The target is bacterial molybdopterin-guanine dinucleotide biosynthesis protein B: MRPVISVVGKSKSGKTTLVCKLIRELKSRGYKVSTVKHDVHGFDIDKPGKDTWKHGEAGASTVVISSPTKMAMIQQLEQEKTLDEILEKIEDADIILTEGYKREDKPKIEVVKTDRSTKPVCNPSELVAIASNDKNFEFEKTPVYHWDDARGLAKLIEKEFLSNT

The starting design is an 81-residue minibinder: SNLKTAYVQVTDPEGVTRVQPIAFDADDAGERRRAREEFLALLRLSFPGVPEAEKAEIVDEVLGVIRNSGARYFWVTISFH

Predicted structure:
């Protein structure tokens, strides 16, 4: 089963920047990388059951927008996708990184921007590493990397999740 | 309100597949602008060699389809040739 590692942290902590750096590093090491981003900002997705009474007869509708240089396909869905359903659609990847999904049961790298009040939001048991603006940041026994050290983080990921290829 | 969630899938020329859920209220102009910028940011990351105008065009077409649809949830796939 492909490893799924979640990159998590507070808003404006640099999650997207770190995810992009990890993509570049893991690709440079020969891996195919896929990502899933969770929009945590104010999004409160209704459970699928509330909308299902209208779904059975309507069916999914697909809209394709195509030109010589580009194409988009827009498929209507009757209900929201779970993370696992999204992951199932990704077929050609050696590793999947999520941005967000802090409540899902996946290994985590937490981004910590130190100010006078920060502690990690993840339990130590969930954490593979912390990426911080302060490489001397300490939290339990969790490895800490400077958030510019994408090479070091990629090496850790490779060792812990990808080494028995 | 007119709540929408689009699961936007792209695969860059090097084979990296990204899926980003973008959720927004399509009746709120500020939220439409934010969704547009999130969508564009995904395309800039995935297709840095594609002109900005080409990205903007397909983003605006896709968001228009979503806004005018009665559905709430969408799977969107985008490719450039």
């Amino acid at each position: 089963m492909r490893p799924v590692i979640s990159v998590v942290g507070k808003s404006k902590s640099g999650k997207t920047t770190l995810v992009c750096k990890l993509i570049r590093e893991l690709k440079s090491r020969g891996y195919k990388v896929s990502t899933v981003k969770h929009d945590v900002h104010g999004f409160d997705i209704d459970k699928p059951g509330k909308d299902t009474w209208k779904h059975g007869e309507a069916g999914a509708s697909t809209v394709v927008i195509s030109s010589p240089t580009k194409m988009a396909m827009i498929q209507q869905l009757e209900q929201e996708k779970t993370l696992d359903e999204i992951l199932e659609k990704i077929e050609d990847a050696d590793i999947i990184l999520t941005e967000g999904y802090k409540r899902e049961d996946k290994p985590k790298i937490e981004v910590v921007k130190t100010d006078r009040s920060t502690k990690p939001v993840c339990n130590p048991s969930e954490l593979v590493a912390i990426a911080s603006n302060d490489k001397n940041f300490e939290f339990e026994k969790t490895p800490v990397y400077h958030w510019d050290d994408a090479r070091g983080l990629a090496k850790l990921i490779e060792k812990e999740f990808l080494s028995n290829t | 309100s007119n709540l929408k969630t689009a699961y936007v899938q792209v695969t860059d020329p090097e084979g990296v597949t990204r899926v980003q859920p973008i959720a927004f209220d399509a009746d709120d102009a500020g939220e439409r602008r934010r969704a547009r910028e999130e969508f564009l940011a995904l395309l800039r990351l995935s297709f840095p060699g594609v002109p900005e105008a080409e990205k903007a065009e397909i983003v605006d077409e896709v968001l228009g389809v979503i806004r005018n649809s009665g559905a709430r949830y969408f799977w969107v796939t985008i490719s450039f040739h």

All structures and outcomes here are computed predictions, untested by experiment.

The binder pairs with the target along two strands. Its strand 2 makes backbone hydrogen bonds with target T35 and K37, while its strand 3 runs beside target residues T69 to L77. Binder helix 2 covers target V63, I65, A72 and I74 and brings acidic side chains up to target K70. Aromatic residues from binder strands 1 and 3 meet target L77, K81 and I86. Each candidate makes one or more swaps in the incumbent, the best binder so far, and is compared with it.

The first candidate is E61A, which shortens a helix 2 glutamate lying against target I65. Against the starting design, the predicted binding advantage goes to the candidate, which becomes the incumbent. Alanine still touches I65, so the likely benefit is removing a charge from beside a hydrophobic side chain. Elsewhere, binder A23 gains a backbone hydrogen bond to target D39, while binder H81 loses bonds to the backbone of target P68 and K70.

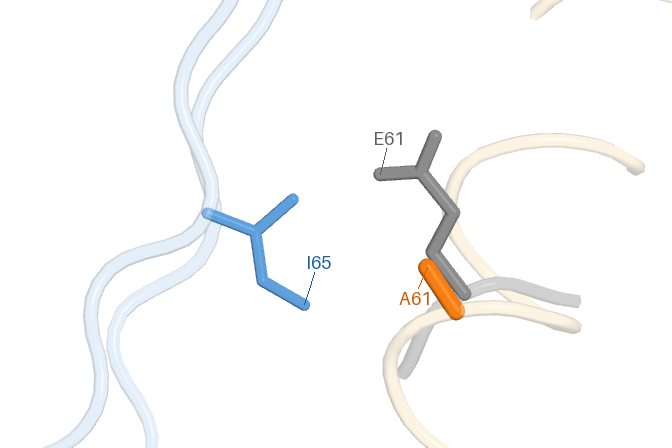
E61A beside target I65, with the old side chain gray, the new one orange and the target residue blue. Only one of the repeated predictions is pictured each time, with dashes for its possible hydrogen bonds; only those that persist from model to model count as bonds in the text.

A23S adds a hydroxyl to the loop residue whose backbone now bonds to target D39. In silico, this swap should raise affinity, and it is carried forward. The serine hydrogen-bonds to D39 and rests against target F43. A small polar group probably suits this spot because it can engage the aspartate without crowding the ring.

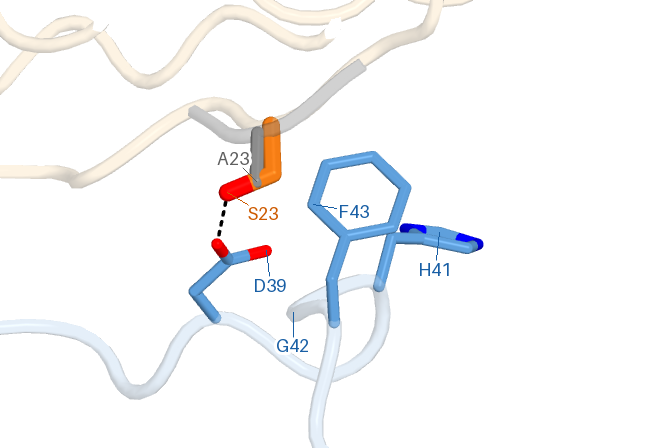
A23S with target D39, H41, G42 and F43.

Next comes Y7H/I58L/S79A. Binder Y7, in strand 1, touches target L77, E80, K81 and I86 and hydrogen-bonds to the K81 backbone. In helix 2, binder I58 meets target I65, K70 and A72, while strand 3 residue S79 pairs with the backbone of target M71. The model estimates that binding falls sharply, so the incumbent stays. Histidine retains only E80 and I86, leucine trades I65 for M71, and alanine keeps the pairing. The lost tyrosine contacts are a plausible cause, but this combination cannot isolate them.

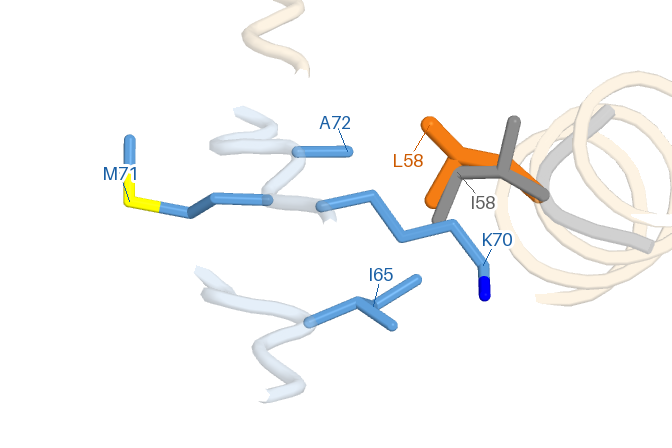
I58L with target I65, K70, M71 and A72.

S79A now appears alone, removing the hydroxyl from the residue paired with target M71. The computed verdict is neutral for binding, and the swap is not kept. The backbone hydrogen bond persists, as it needs no particular side chain. This suggests that the previous loss involves the other swaps.

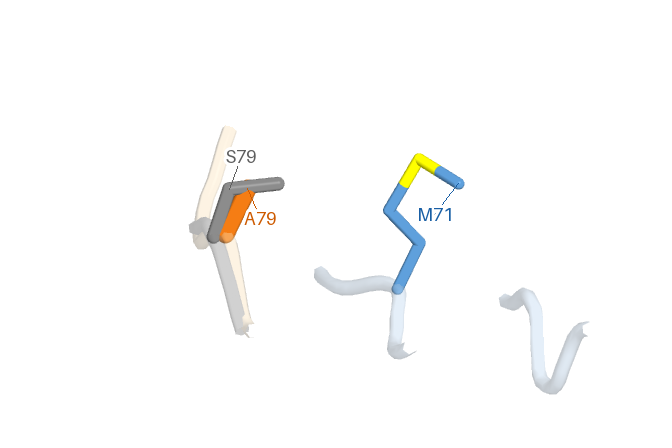
S79A beside target M71.

L3F/R18S/D25V changes binder loop residues L3, which rests on target F43, and D25, which only grazes it. In strand 2, binder R18 brushes target I23 and T35. Compared on predicted binding, the incumbent has the advantage. Phenylalanine meets target G42 instead of F43, serine hydrogen-bonds to T35, and valine finds no lasting partner. Binder S23 also loses F43, so withdrawal from that ring may outweigh the new bond.

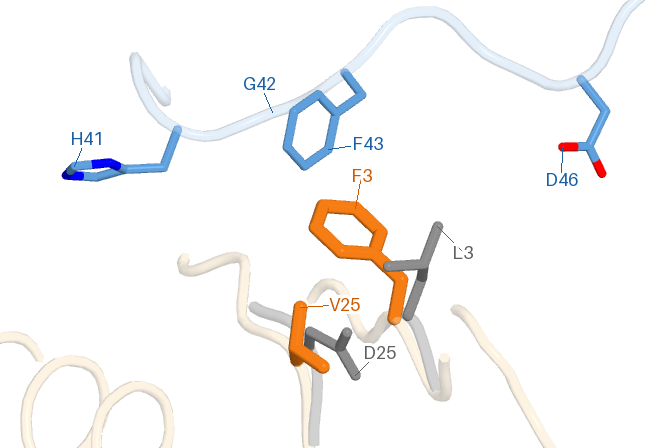
L3F and D25V with target H41, G42, F43 and D46.

Q20S/E38G/L45I alters a strand 2 glutamine lying against target K37 and two helix 1 residues: a glutamate hydrogen-bonded to target H41 and a leucine just reaching target C20. In silico, the trio should lower affinity, and it is set aside. Serine only skims K37, and the other new residues make no stable contact. Glycine can also loosen a helix, though no single swap can be blamed.

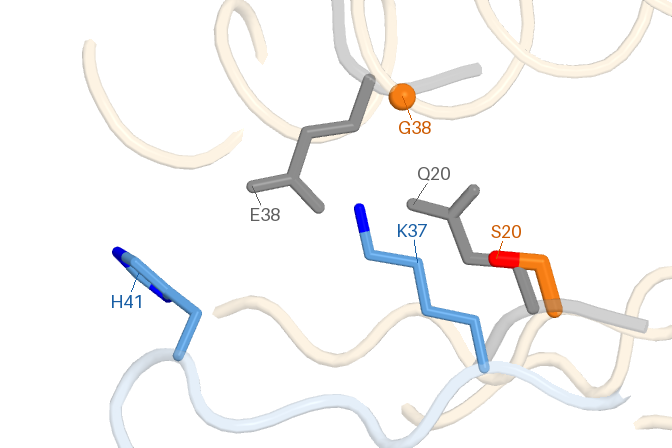
Q20S and E38G with target K37 and H41.

Y7H by itself replaces the tyrosine that spans target L77, E80, K81 and I86 and bonds to the K81 backbone. The model estimates greatly diminished binding, and the incumbent stands. Histidine touches only I86. Its smaller, more polar ring probably cannot both fill the space and reach the backbone. This swap alone could account for the earlier result with Y7H/I58L/S79A.

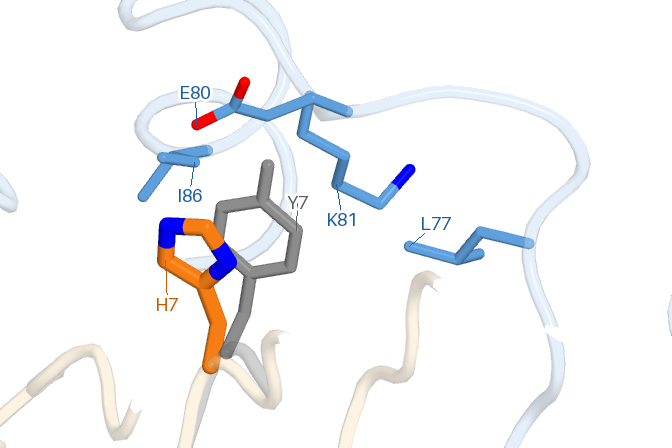
Y7H with target L77, E80, K81 and I86.

I58W puts a large aromatic residue where the helix 2 isoleucine meets target I65, K70 and A72. The prediction is destabilizing for binding, so isoleucine stays. Tryptophan contacts target K70, M71 and A72 but misses I65. Binder A61 loses I65 too, and binder E57 no longer lies against K70, suggesting that the bulky ring disturbs how the helix sits.

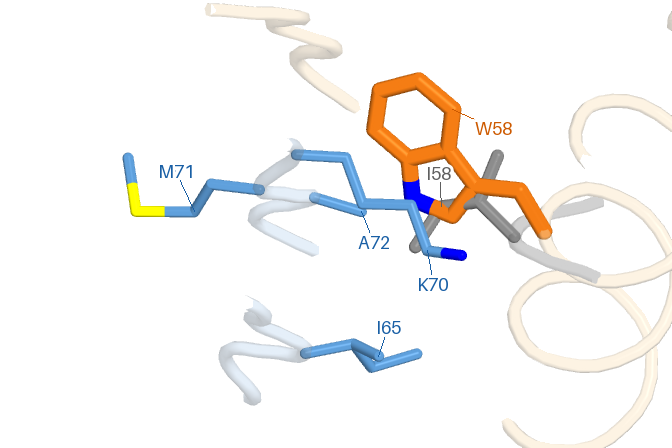
I58W with target I65, K70, M71 and A72.

Y7K substitutes a flexible, positive side chain for the ring nestled among target L77, E80, K81 and I86. Predicted binding favors the incumbent by a wide margin. Lysine forms a salt bridge with E80 and still touches I86, but gives up L77 and K81, including the backbone bond. As with histidine, the likely cost is losing the tyrosine's combination of broad contact and hydrogen bonding, which a charge pair apparently cannot replace.

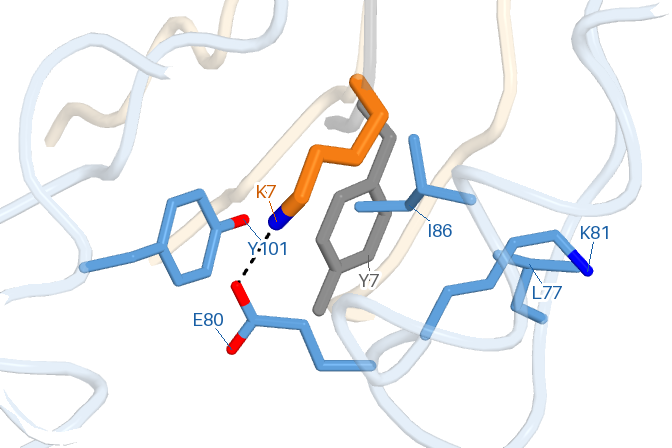
Y7K with target L77, E80, K81, I86 and Y101.

R72P changes a binder loop arginine that makes only glancing contact with target F43 and D46. In silico, affinity should stay about the same, and the incumbent is retained. Proline settles against target W53. The arginine probably contributes little, and the new contact brings no evident net gain.

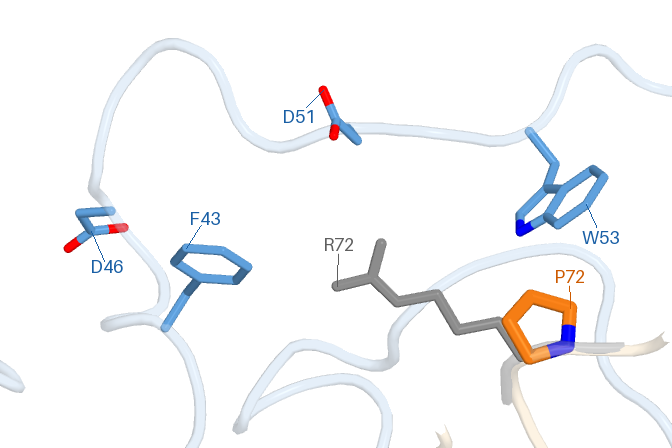
R72P with target F43, D46, D51 and W53.

V16K/R18V/W75Y involves both pairing strands. Binder V16 sits against target I23 and K27, and binder R18 grazes target I23 and T35. Binder W75 pairs with the backbone of target Q75 and touches target L77, K81, I86 and K89. The model estimates a large loss of binding, and the candidate is dropped. Lysine merely brushes target D92, valine has no steady partner, and tyrosine loses I86. The binder also shifts, and its T17 and V19 lose backbone bonds to target T35 and K37. Reduced hydrophobic contact may unseat strand 2, but the individual effects are unresolved.

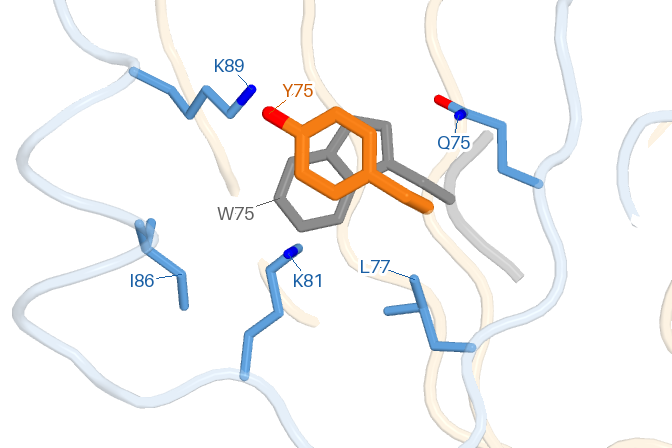
W75Y with target Q75, L77, K81, I86 and K89.

V16Q changes only the strand 2 valine that meets target I23 and K27. The computed verdict is destabilizing for binding, so valine remains. Glutamine makes faint contact with target I23, K27, V33 and T35. New contacts from binder L3 to target I45 and binder T17 to target I90 do not compensate. A compact hydrophobic residue seems to fit better than a long polar one, consistent with the lysine candidate.

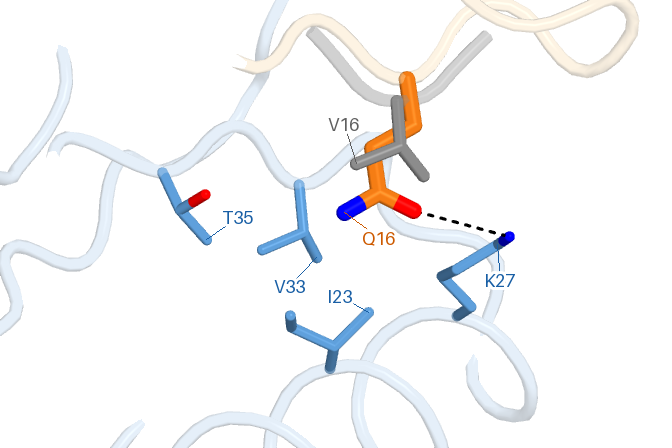
V16Q with target I23, K27, V33 and T35.

Y73A removes a strand 3 ring lying along target L77, Q79 and E80, at a position whose backbone pairs with L77. Candidate and incumbent roughly tie in predicted binding, and tyrosine stays. Alanine keeps the pairing and still touches L77 and E80, losing only Q79. Unlike binder Y7, this tyrosine appears to contribute little through its ring.

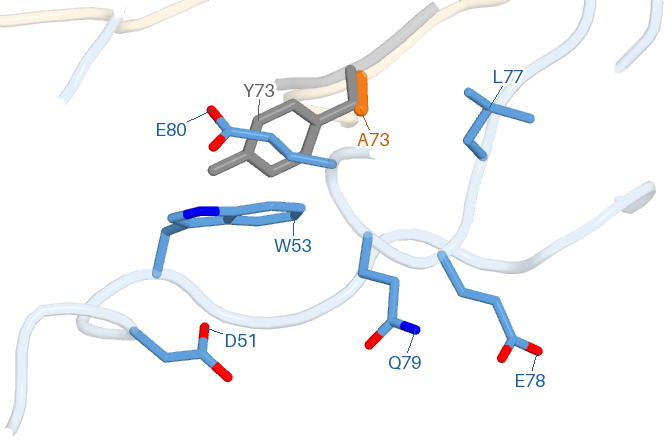
Y73A with target D51, W53, L77, E78, Q79 and E80.

A6P/G70A/S79A combines swaps at binder A6 in strand 1 and G70 in a loop, neither in steady contact with the target, with the swap opposite target M71. In silico, the combination should raise affinity, and it becomes the incumbent. Proline stays off the interface, binder A70 just reaches target H55, and binder A79 keeps its backbone bond. These contacts do not explain the gain. Proline and the removal of a glycine may stiffen the binder, but neither is tested alone, and S79A by itself is predicted to be neutral.

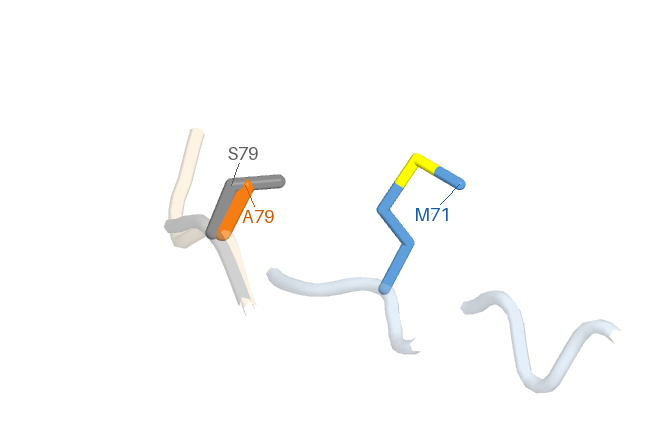
The S79A swap of A6P/G70A/S79A beside target M71.

N2D/R34Y/Y73L changes a loop asparagine with no regular partner, a helix 1 arginine resting on target H41, and the tyrosine along target L77, Q79 and E80. The model estimates diminished binding, so none is kept. Aspartate remains unengaged. The new tyrosine touches target V40 and H41 and bonds to the H41 backbone, while leucine keeps the old contacts and adds target W53. However, binder E38 loses its bond to H41 and binder W75 loses target K81, so the additions may displace more useful interactions.

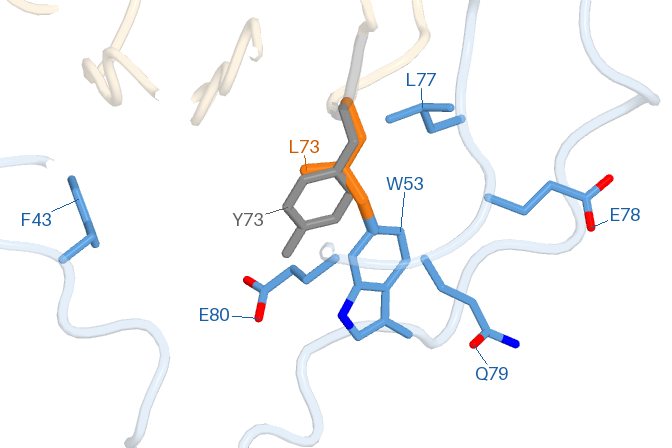
Y73L with target F43, W53, L77, E78, Q79 and E80.

E54Y/V62F/A79L enlarges three side chains. In helix 2, binder E54 hydrogen-bonds to target T69 and forms a salt bridge with target K70, while binder V62 touches target I74. Binder A79 pairs with target M71. The prediction is strongly destabilizing for binding, and the incumbent holds. Tyrosine lies against K70 without either polar interaction, phenylalanine spreads over target I65, A72, M73 and I74, and leucine keeps the pairing. Binder E57 also stops resting on K70. Lost charge pairing and crowding beneath the helix are both possible causes.

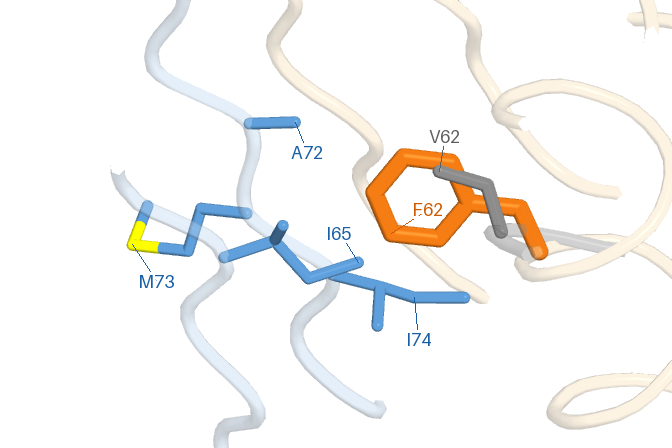
V62F with target I65, A72, M73 and I74.

A71Y places a ring on a binder loop position that touches target Q76. Against the incumbent, predicted binding is about even, and alanine is retained. Tyrosine keeps Q76 and adds target G56 and L77, while binder E14 no longer rests against target K27. The loop seems to have room for a ring without gaining from it.

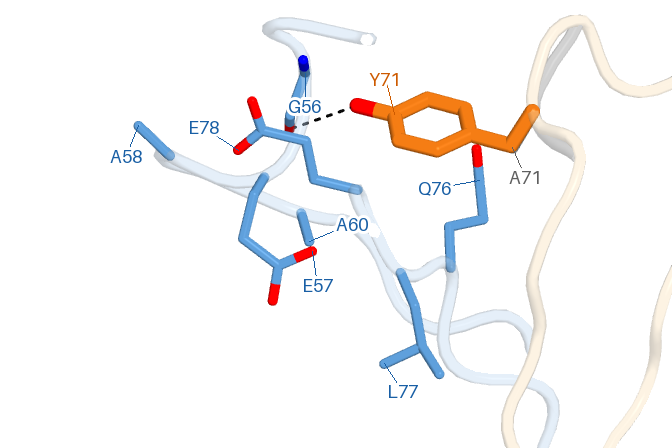
A71Y with target G56, E57, A58, A60, Q76, L77 and E78.

The best design overall carries A6P/A23S/E61A/G70A/S79A, has a confidently modelled interface, and is predicted to bind far better than the start: SNLKTPYVQVTDPEGVTRVQPISFDADDAGERRRAREEFLALLRLSFPGVPEAEKAEIVDAVLGVIRNSAARYFWVTIAFH

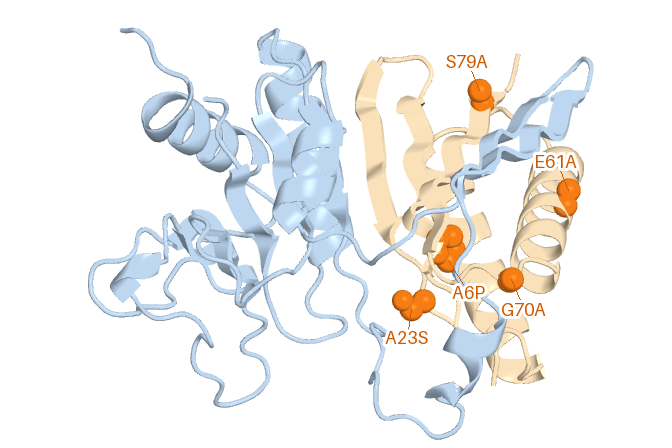
The final complex, with the target pale blue, the binder pale orange and the side chains that differ from the start as orange spheres.

For this target, the predictions favor a binder that keeps the backbone pairing of strands 2 and 3 and supports it with well-fitted side chains. The clearest preferences are tyrosine at binder position 7, reaching target L77, I86 and the K81 backbone, valine at 16 against target I23 and K27, and isoleucine at 58 against target I65, K70 and A72. Alanine is favored at binder position 61 beside target I65, and serine at 23 beside target D39. Binder P6, A70 and A79 are supported only as a set. Binder W75, V62, E54 and E38 also look worth preserving, although that evidence comes from combined swaps.

Binder positions 71, 72, 73 and 79 tolerate the single swaps tried, so added contacts alone are a poor guide. The predictions argue against histidine or lysine at binder position 7, a long polar residue at 16, a bulky ring at 58, and combinations that pull strand 2 away from the target.